Designing a minibinder against an EthD domain-containing protein

The target was an EthD domain-containing protein from Pseudomonadota.

Target sequence: MSYAKRIGYLIKRDDLTLEQFHEHWLGTHAELCKKLPGLRRYTTNLIDRDSFPEAGWDGFSELWFDSVEDHDAAFASKEGQELLADTPNFAKSLYGVIVTETRHIWP

Starting binder: GMSREEQAEFFREQFRRFSKALEDYDDGRIEESEKVFREIAKDLGLNVDDETDIKTVARKLARYFASNIQLYAEDLRR

A model of the two together, with the target as the first chain:
């Protein structure tokens, strides 16, 4: 069974507090992300910067699609363009990759 | 080459062009949108030959804009 998983790493804008970054990401941005056509699963993972102050990222999203083609089509859609256009409102850097997920124990 | 701020501005300009071209495509202006898609791909250095269909070009661009992106200058030199 083949599917595509994307991980999107974010670094917070310098001029936002961590609380403002979380609020926008979990609110406005997440609502836009849920509109992506073909999106099957979606999680947002906030890095505990107090415990991990040297982490290079402030968090990462996980998105599942039925295929790489569906992933690419989602980001070419109006919804995908709106999602990407919102990113600078709360993040200074996005690093998005498609990964091969291996589930060694699931659930 | 370009500074990190110049890279971010270049990215934002190409993204704006791509979003506009996608609107043109959705509005039925296919030939115009394809020309712009291929220009953006060339300006970004993406290898897209003349035989690659328009939807594939657009999807390659979408993946590019969803990937490793500097949105703002990270730090100013001190």
């Amino acid at each position: 069974m083949s599917y595509a998983k994307r991980i999107g790493y974010l670094i917070k804008r310098d001029d936002l507090t961590l609380e403002q970054f979380h609020e926008h990401w979990l609110g406005t941005h997440a609502e836009l992300c849920k509109k992506l056509p073909g999106l099957r699963r979606y999680t947002t993972n906030l890095i505990d910067r107090d415990s991990f102050p040297e982490a290079g990222w402030d968090g990462f999203s996980e998105l599942w699609f039925d295929s790489v083609e569906d992933h690419d089509a989602a980001f070419a859609s109006k919804e995908g363009q709106e999602l990407l256009a919102d990113t600078p409102n709360f993040a200074k850097s996005l690093y998005g990759v498609i990964v091969t997920e291996t589930r060694h124990i699931w659930p | 080459g370009m500074s990190r701020e110049e890279q971010a501005e270049f990215f934002r300009e190409q993204f704006r062009r791509f979003s506009k071209a996608l609107e043109d495509y959705d509005d039925g202006r296919i030939e115009e949108s394809e020309k712009v898609f291929r220009e953006i791909a060339k300006d970004l250095g993406l290898n897209v030959d003349d035989e690659t269909d328009i939807k594939t070009v657009a999807r390659k661009l979408a993946r590019y804009f969803a990937s490793n992106i500097q949105l703002y200058a990270e730090d100013l030199r001190r």

All structures here were computer-generated, and the effects on binding were predicted from them rather than measured.

The first mutant changed the binder's Ala58 to Met and Ala73 to Leu, and its predicted affinity was lower than the starting design's. Both positions lay in the binder's third helix, and neither made steady contact with the target before or after. Nearby, binder Leu71 and Tyr72 lost their backbone hydrogen bonds to target Lys92, and binder Ala66 lost contact with target Leu84. Those losses may explain the result, though neither swap could be singled out. Both were dropped.

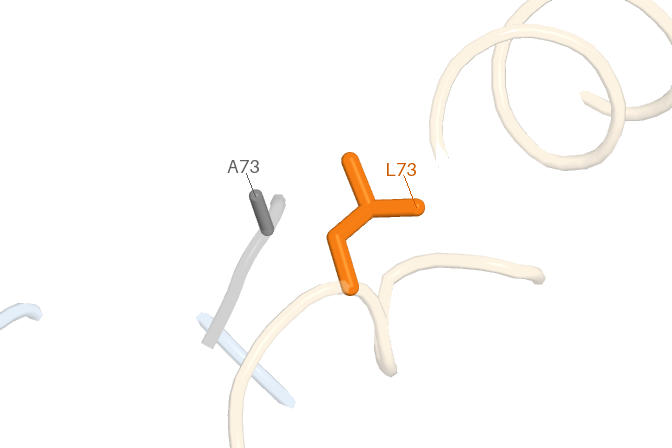
Ala73 to Leu, with the old side chain in gray and the new in orange; target residues, blue in the close-ups, are too distant to appear here. The close-ups each come from a single predicted structure, whose polar contacts are dashed; the text goes by what most predictions agree on, which may be fewer bonds.

The next mutant combined Arg59 to Ser with Ile69 to Phe, also in the third helix, and according to the model it likely enhanced binding. Ser59 rested against target Asp72, as the arginine had. Phe69 kept the isoleucine's backbone hydrogen bond to target Leu94 and added packing against target Leu84, Thr87 and Leu94. An aromatic ring plausibly suited this largely nonpolar patch, outweighing contacts lost elsewhere. Both swaps were carried forward.

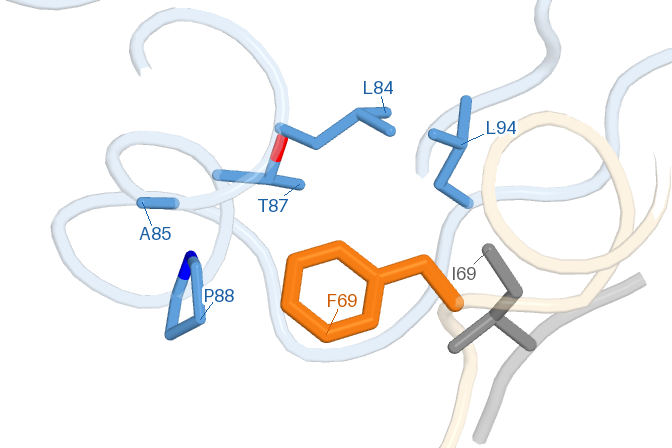
Ile69 to Phe, beside target Leu84, Thr87, Pro88 and Leu94.

Changing Phe69 to Ile along with Gln70 to His may have made the binder less potent than the best design so far, the model suggested. Ile69 held the backbone bond to target Leu94 and touched Leu94 and Tyr95, but did not reach target Leu84 or Thr87. Gln70 had grazed target Lys92, Ser93 and Leu94, whereas His70 found no steady partner. Either loss could have mattered, and neither swap was kept.

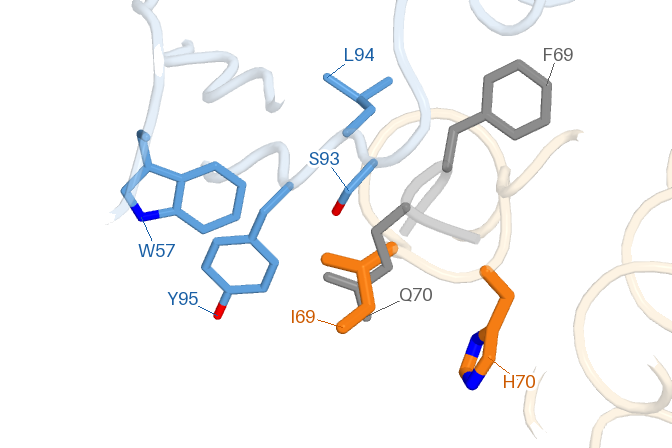
Phe69 to Ile and Gln70 to His near target Trp57, Ser93, Leu94 and Tyr95, with the old binder overlaid on the new pose.

Arg63 to His, a single swap in the third helix, was predicted to strongly disfavor complex formation. The arginine had lain against target Asp72 and Ile98 and formed a salt bridge with Asp72. Histidine still touched both, but offered a hydrogen bond in place of the salt bridge. Because histidine is shorter and mostly uncharged at neutral pH, the result suggested that the charge pairing was what counted. Arg63 stayed.

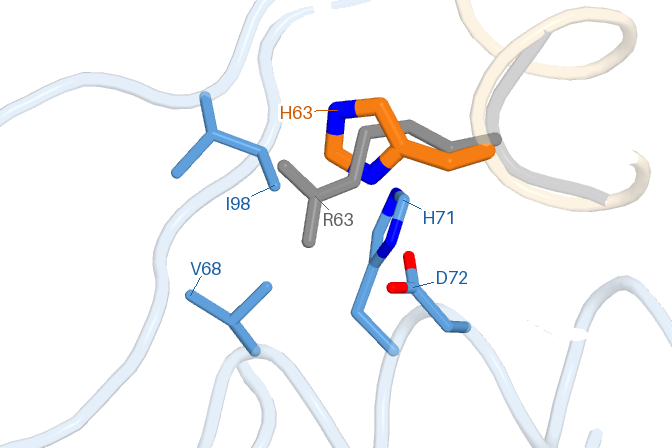
Arg63 to His, among target Val68, His71, Asp72 and Ile98.

With Arg63 to His and Tyr72 to Val together, the binder was expected to bind far less avidly. Besides removing the salt-bridging arginine, this took away a tyrosine that had touched target Arg13, Pro88 and Lys92 and hydrogen-bonded to Arg13 and the Pro88 backbone. The model could not place the mutant reliably, so its new contacts were unknown. It was discarded.

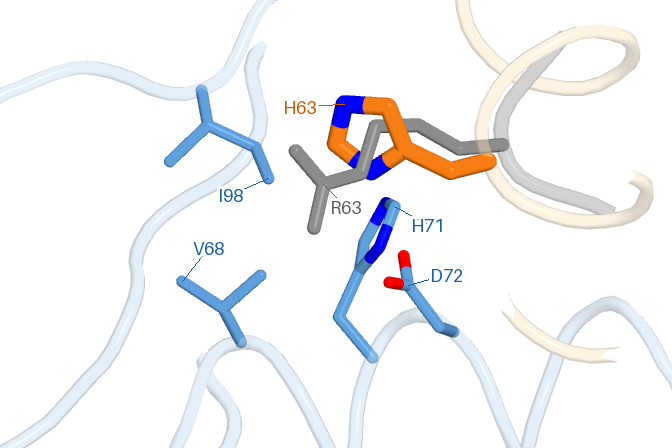
The Arg63 to His swap of this pair, with target Val68, His71, Asp72 and Ile98.

For Phe69 to Pro, the computed verdict was that binding worsened. Proline only brushed target Leu94, giving up the ring's packing and the backbone hydrogen bond, while binder Ser67 lost its backbone bond to target Gly96. Proline is compact, lacks an amide hydrogen and restricts the backbone, so it probably both uncovered the patch and disturbed the local chain. Phe69 remained.

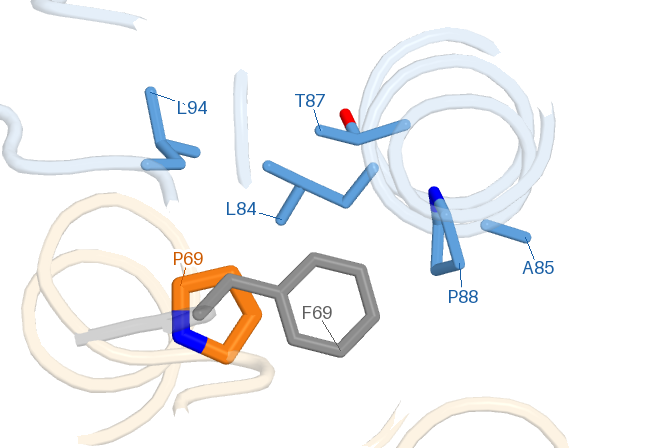
Phe69 to Pro, beside target Leu84, Thr87, Pro88 and Leu94.

The mutant carrying Ala73 to Leu alone had higher predicted affinity than the best design so far. Where alanine had made no steady contact, leucine settled against target Thr87, Pro88, Lys92, Ser93 and Leu94. The binder shifted, losing its backbone bonds from Ser67 and Phe69 and the contact between its Phe15 and target Ala85. Burying a larger nonpolar side chain apparently repaid those losses, and Leu73 was kept. The same leucine had found no partner in the first mutant, so its value seemed to depend on the surrounding sequence.

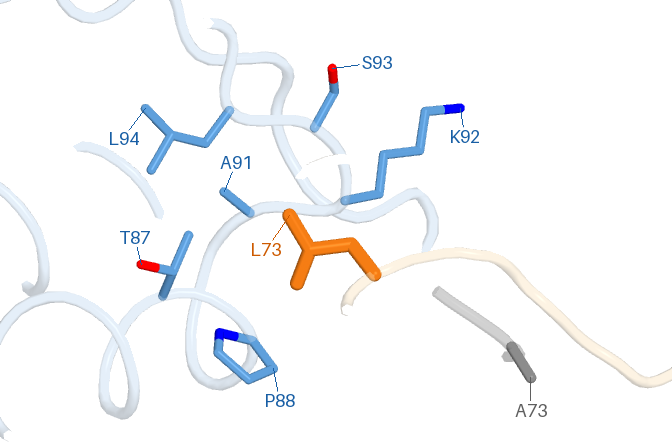
Ala73 to Leu near target Thr87, Pro88, Lys92, Ser93 and Leu94, with the old binder overlaid on the new pose.

Ala66 to Gly with Leu73 to Pro likely diminished binding greatly, going by the model. Ala66 had touched target Phe75 and bonded through its backbone to target Arg6, while Leu73 had covered the patch around target Pro88. No trustworthy arrangement emerged for the mutant. Glycine and proline both tend to destabilize helices, so the third helix may have lost shape as well as packing. Both swaps were rejected.

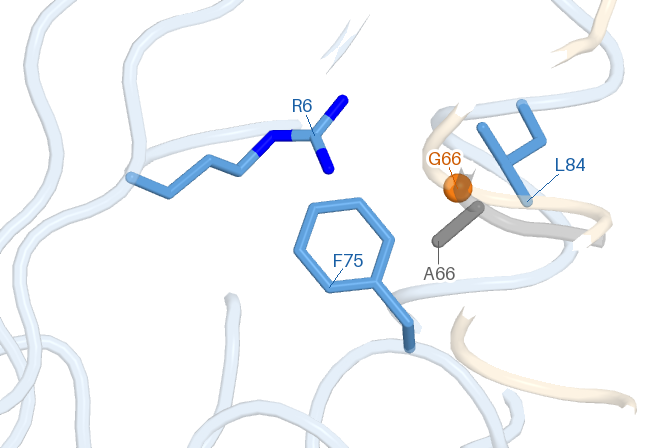
Ala66 to Gly, with target Arg6, Phe75 and Leu84.

Phe15 to Trp in the first helix and Ser67 to Ala in the third were predicted to render the binder far less potent. Phe15 had leaned on target Gln81 and Leu84. Tryptophan hydrogen-bonded to Gln81 and touched target Ala85, but left Leu84. Binder position 67 skimmed target Arg6 and Gly96 either way. Since binder Ser59 and Gln70 actually gained interactions, the contacts did not readily explain so large a drop. The pair was set aside.

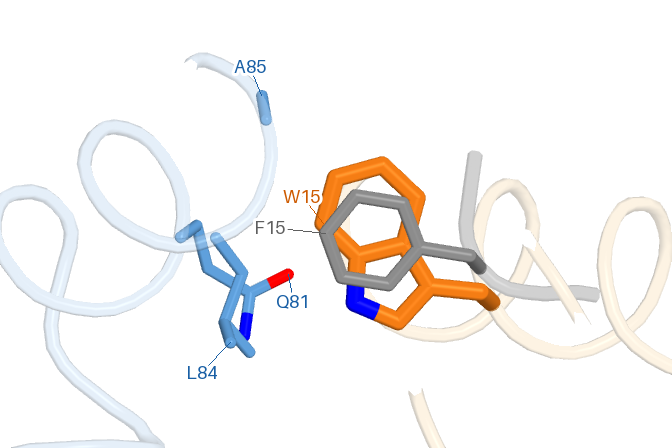
Phe15 to Trp, next to target Gln81, Leu84 and Ala85.

Phe69 to Ile, this time alone, likely disfavored complex formation in the model. Isoleucine regained the backbone bond to target Leu94 but lost the ring's contacts with target Leu84 and Thr87, and binder Leu73 slipped off target Thr87 and Leu94. Gains at binder Phe15 and Ser67 did not compensate. Covering this patch seemed to be worth more than the added hydrogen bonding, and Phe69 was retained.

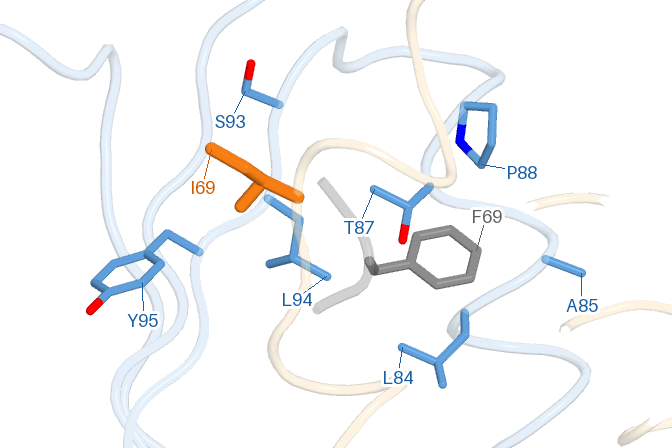
Phe69 to Ile, near target Leu84, Thr87, Leu94 and Tyr95.

With Leu22 to Phe in the first helix and Arg63 to Trp in the third, the modelled binder may well have bound far less avidly. Leu22 had sat against target Ala76 and Gln81, and Arg63 had paired with target Asp72. The mutant could not be positioned with confidence. Losing the positive charge was a plausible cause, given the histidine result, but extra bulk at either site could have contributed. Neither swap survived.

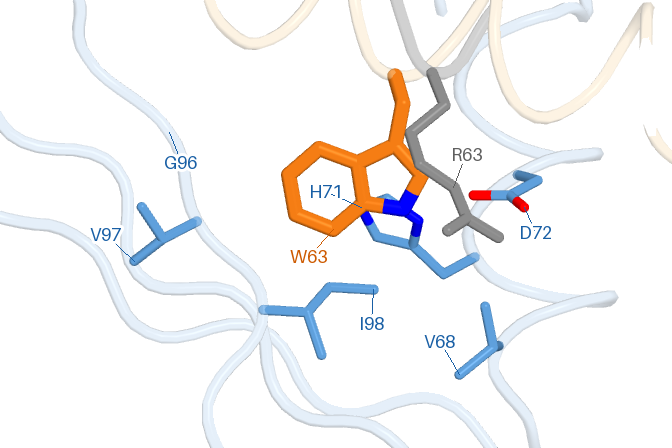
Arg63 to Trp, among target Val68, His71, Asp72 and Ile98.

For Ser59 to Arg with Tyr72 to Ile, the predicted verdict was that binding held about steady. Arginine touched target Asp72, as serine had. Tyr72 by now only grazed target Pro88, so there was probably little to lose when isoleucine made no lasting contact. Binder Phe15 picked up target Ala85, while binder Leu73 let go of target Thr87. The best design so far was unchanged.

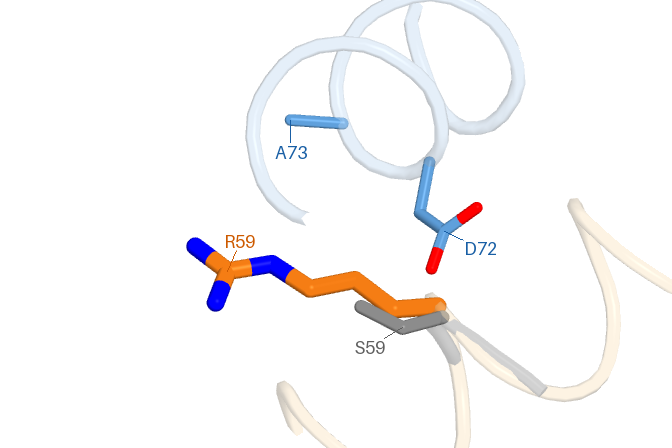
Ser59 to Arg, beside target Asp72 and Ala73.

The Ala62 to Gly mutant showed higher computed affinity than the best design so far. This third-helix alanine had pressed against target Phe75 and Ala76, which glycine only lightly touched. Elsewhere, binder Phe15 gained target Ala85, binder Phe18 reached target Ala76, and binder Asp26 formed a salt bridge with target Lys78, although binder Ser59 eased off target Asp72. Removing a methyl group may have let the first helix settle closer. Gly62 was carried forward.

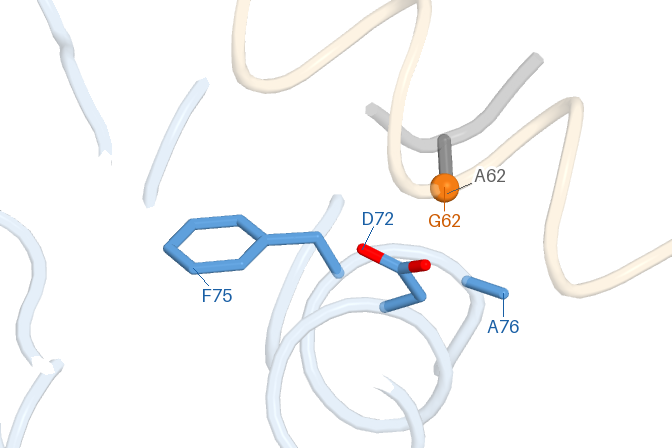
Ala62 to Gly, facing target Asp72, Phe75 and Ala76.

Phe18 to Thr with Ala66 to His, by the model's account, likely weakened binding severely. The first swap removed a ring that had rested on target Ala76 and Gln81. The second put a much larger side chain where alanine had met target Phe75. No dependable bound structure emerged, so lost packing and crowding remained only possible explanations. Both swaps were dropped.

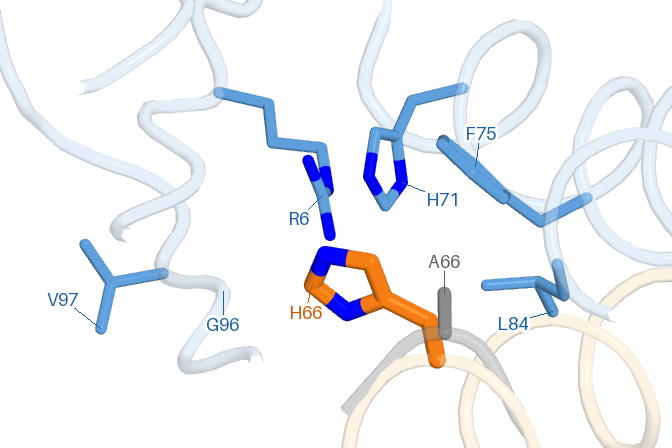
Ala66 to His, with target Arg6, His71, Phe75 and Leu84.

Leu22 to Val with Ser59 to Arg was predicted to make the binder more potent. Valine traded the leucine's contacts with target Ala76 and Gln81 for target Lys78, which lost its salt bridge to binder Asp26. Where Ser59 had scarcely reached target Asp72, arginine stretched across target Glu69, Asp72 and Ala73. A long, positive side chain plausibly suited that acidic surface, but it had brought no gain when paired with Ile72, so it could not take sole credit. Both swaps were kept.

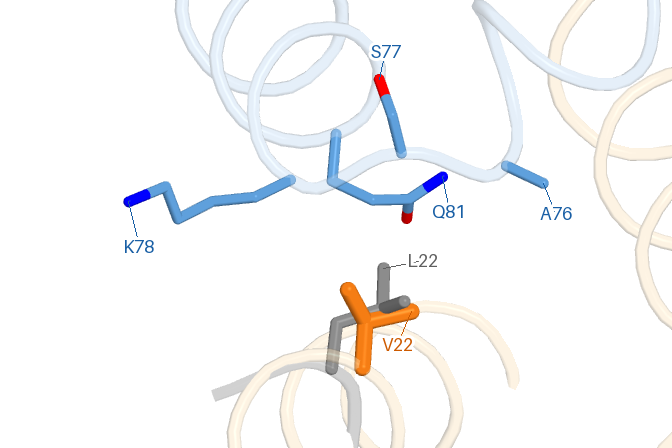
Leu22 to Val, near target Ala76, Ser77, Lys78 and Gln81.

Asp43 to Glu likely left complex formation unaffected, according to the prediction. This position lay in the binder's second helix and had no steady contact with the target in either form. A slightly longer side chain of the same charge presumably changed little there, and the swap was not adopted.

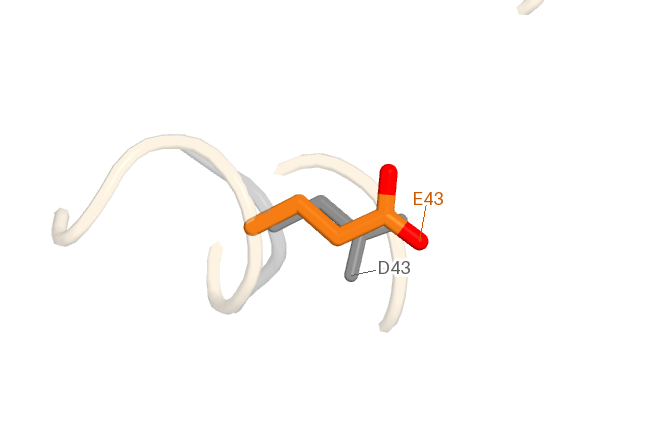
Asp43 to Glu, with no target residue near enough to draw.

With Ala66 to Gly alone, the binder was expected to hold the target far less avidly. The backbone hydrogen bond to target Arg6 persisted, but the packing against target Phe75 vanished. Binder Arg59 also lost target Ala73, while binder Gln70 gained a backbone bond to target Leu94. Unlike the methyl group at binder position 62, this one appeared to fill a space that needed filling, and it may also have steadied the helix. Ala66 stayed.

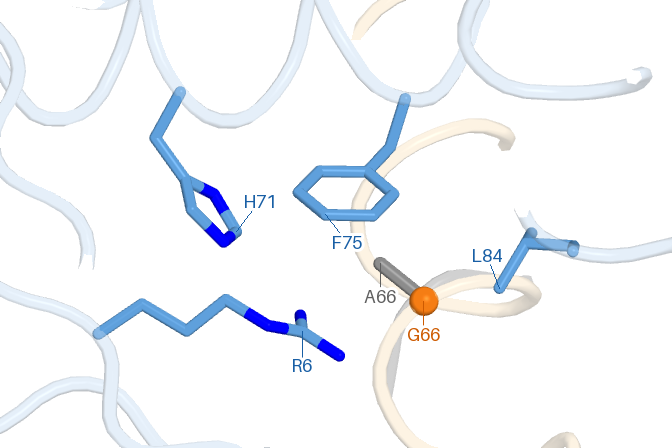
Ala66 to Gly, beside target Arg6, His71, Phe75 and Leu84.

The best design overall carried Leu22 to Val, Ala62 to Gly, Ile69 to Phe and Ala73 to Leu, with position 59 back at its original arginine. Its predicted binding was far better than the starting design's, and its interface was modelled with confidence.

Final binder: GMSREEQAEFFREQFRRFSKAVEDYDDGRIEESEKVFREIAKDLGLNVDDETDIKTVARKLGRYFASNFQLYLEDLRR

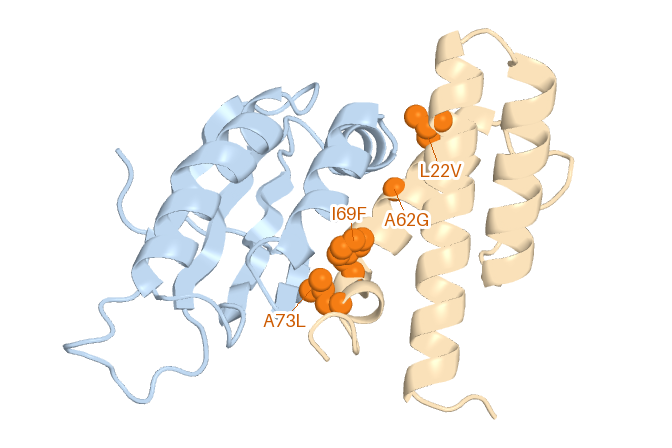
The final complex, with the target in pale blue, the binder in pale orange and the side chains that differ from the start as orange spheres.

Against this target, the predictions favored generous nonpolar packing on the patch formed by target Leu84, Thr87, Pro88 and Leu94, supplied by an aromatic ring at binder position 69 and a leucine at 73, even at the cost of backbone hydrogen bonds. They also favored a long, positive side chain at binder position 63 to pair with target Asp72, with binder Arg59 a less certain help nearby. Around target Phe75, small binder residues fared best: glycine at 62 and alanine at 66. The binder's first helix completed the interface, with Phe15, Phe18 and a hydrogen-bonding Ser19 gathered around target Gln81, and binder Val22 against target Lys78.

The predictions argued against replacing the binder's Arg63, trimming its Ala66, or exchanging its Phe69 for isoleucine or proline. Tryptophan at binder position 15, threonine at 18, phenylalanine at 22, histidine at 66 and proline at 73 also looked risky, although each was tried only alongside another swap.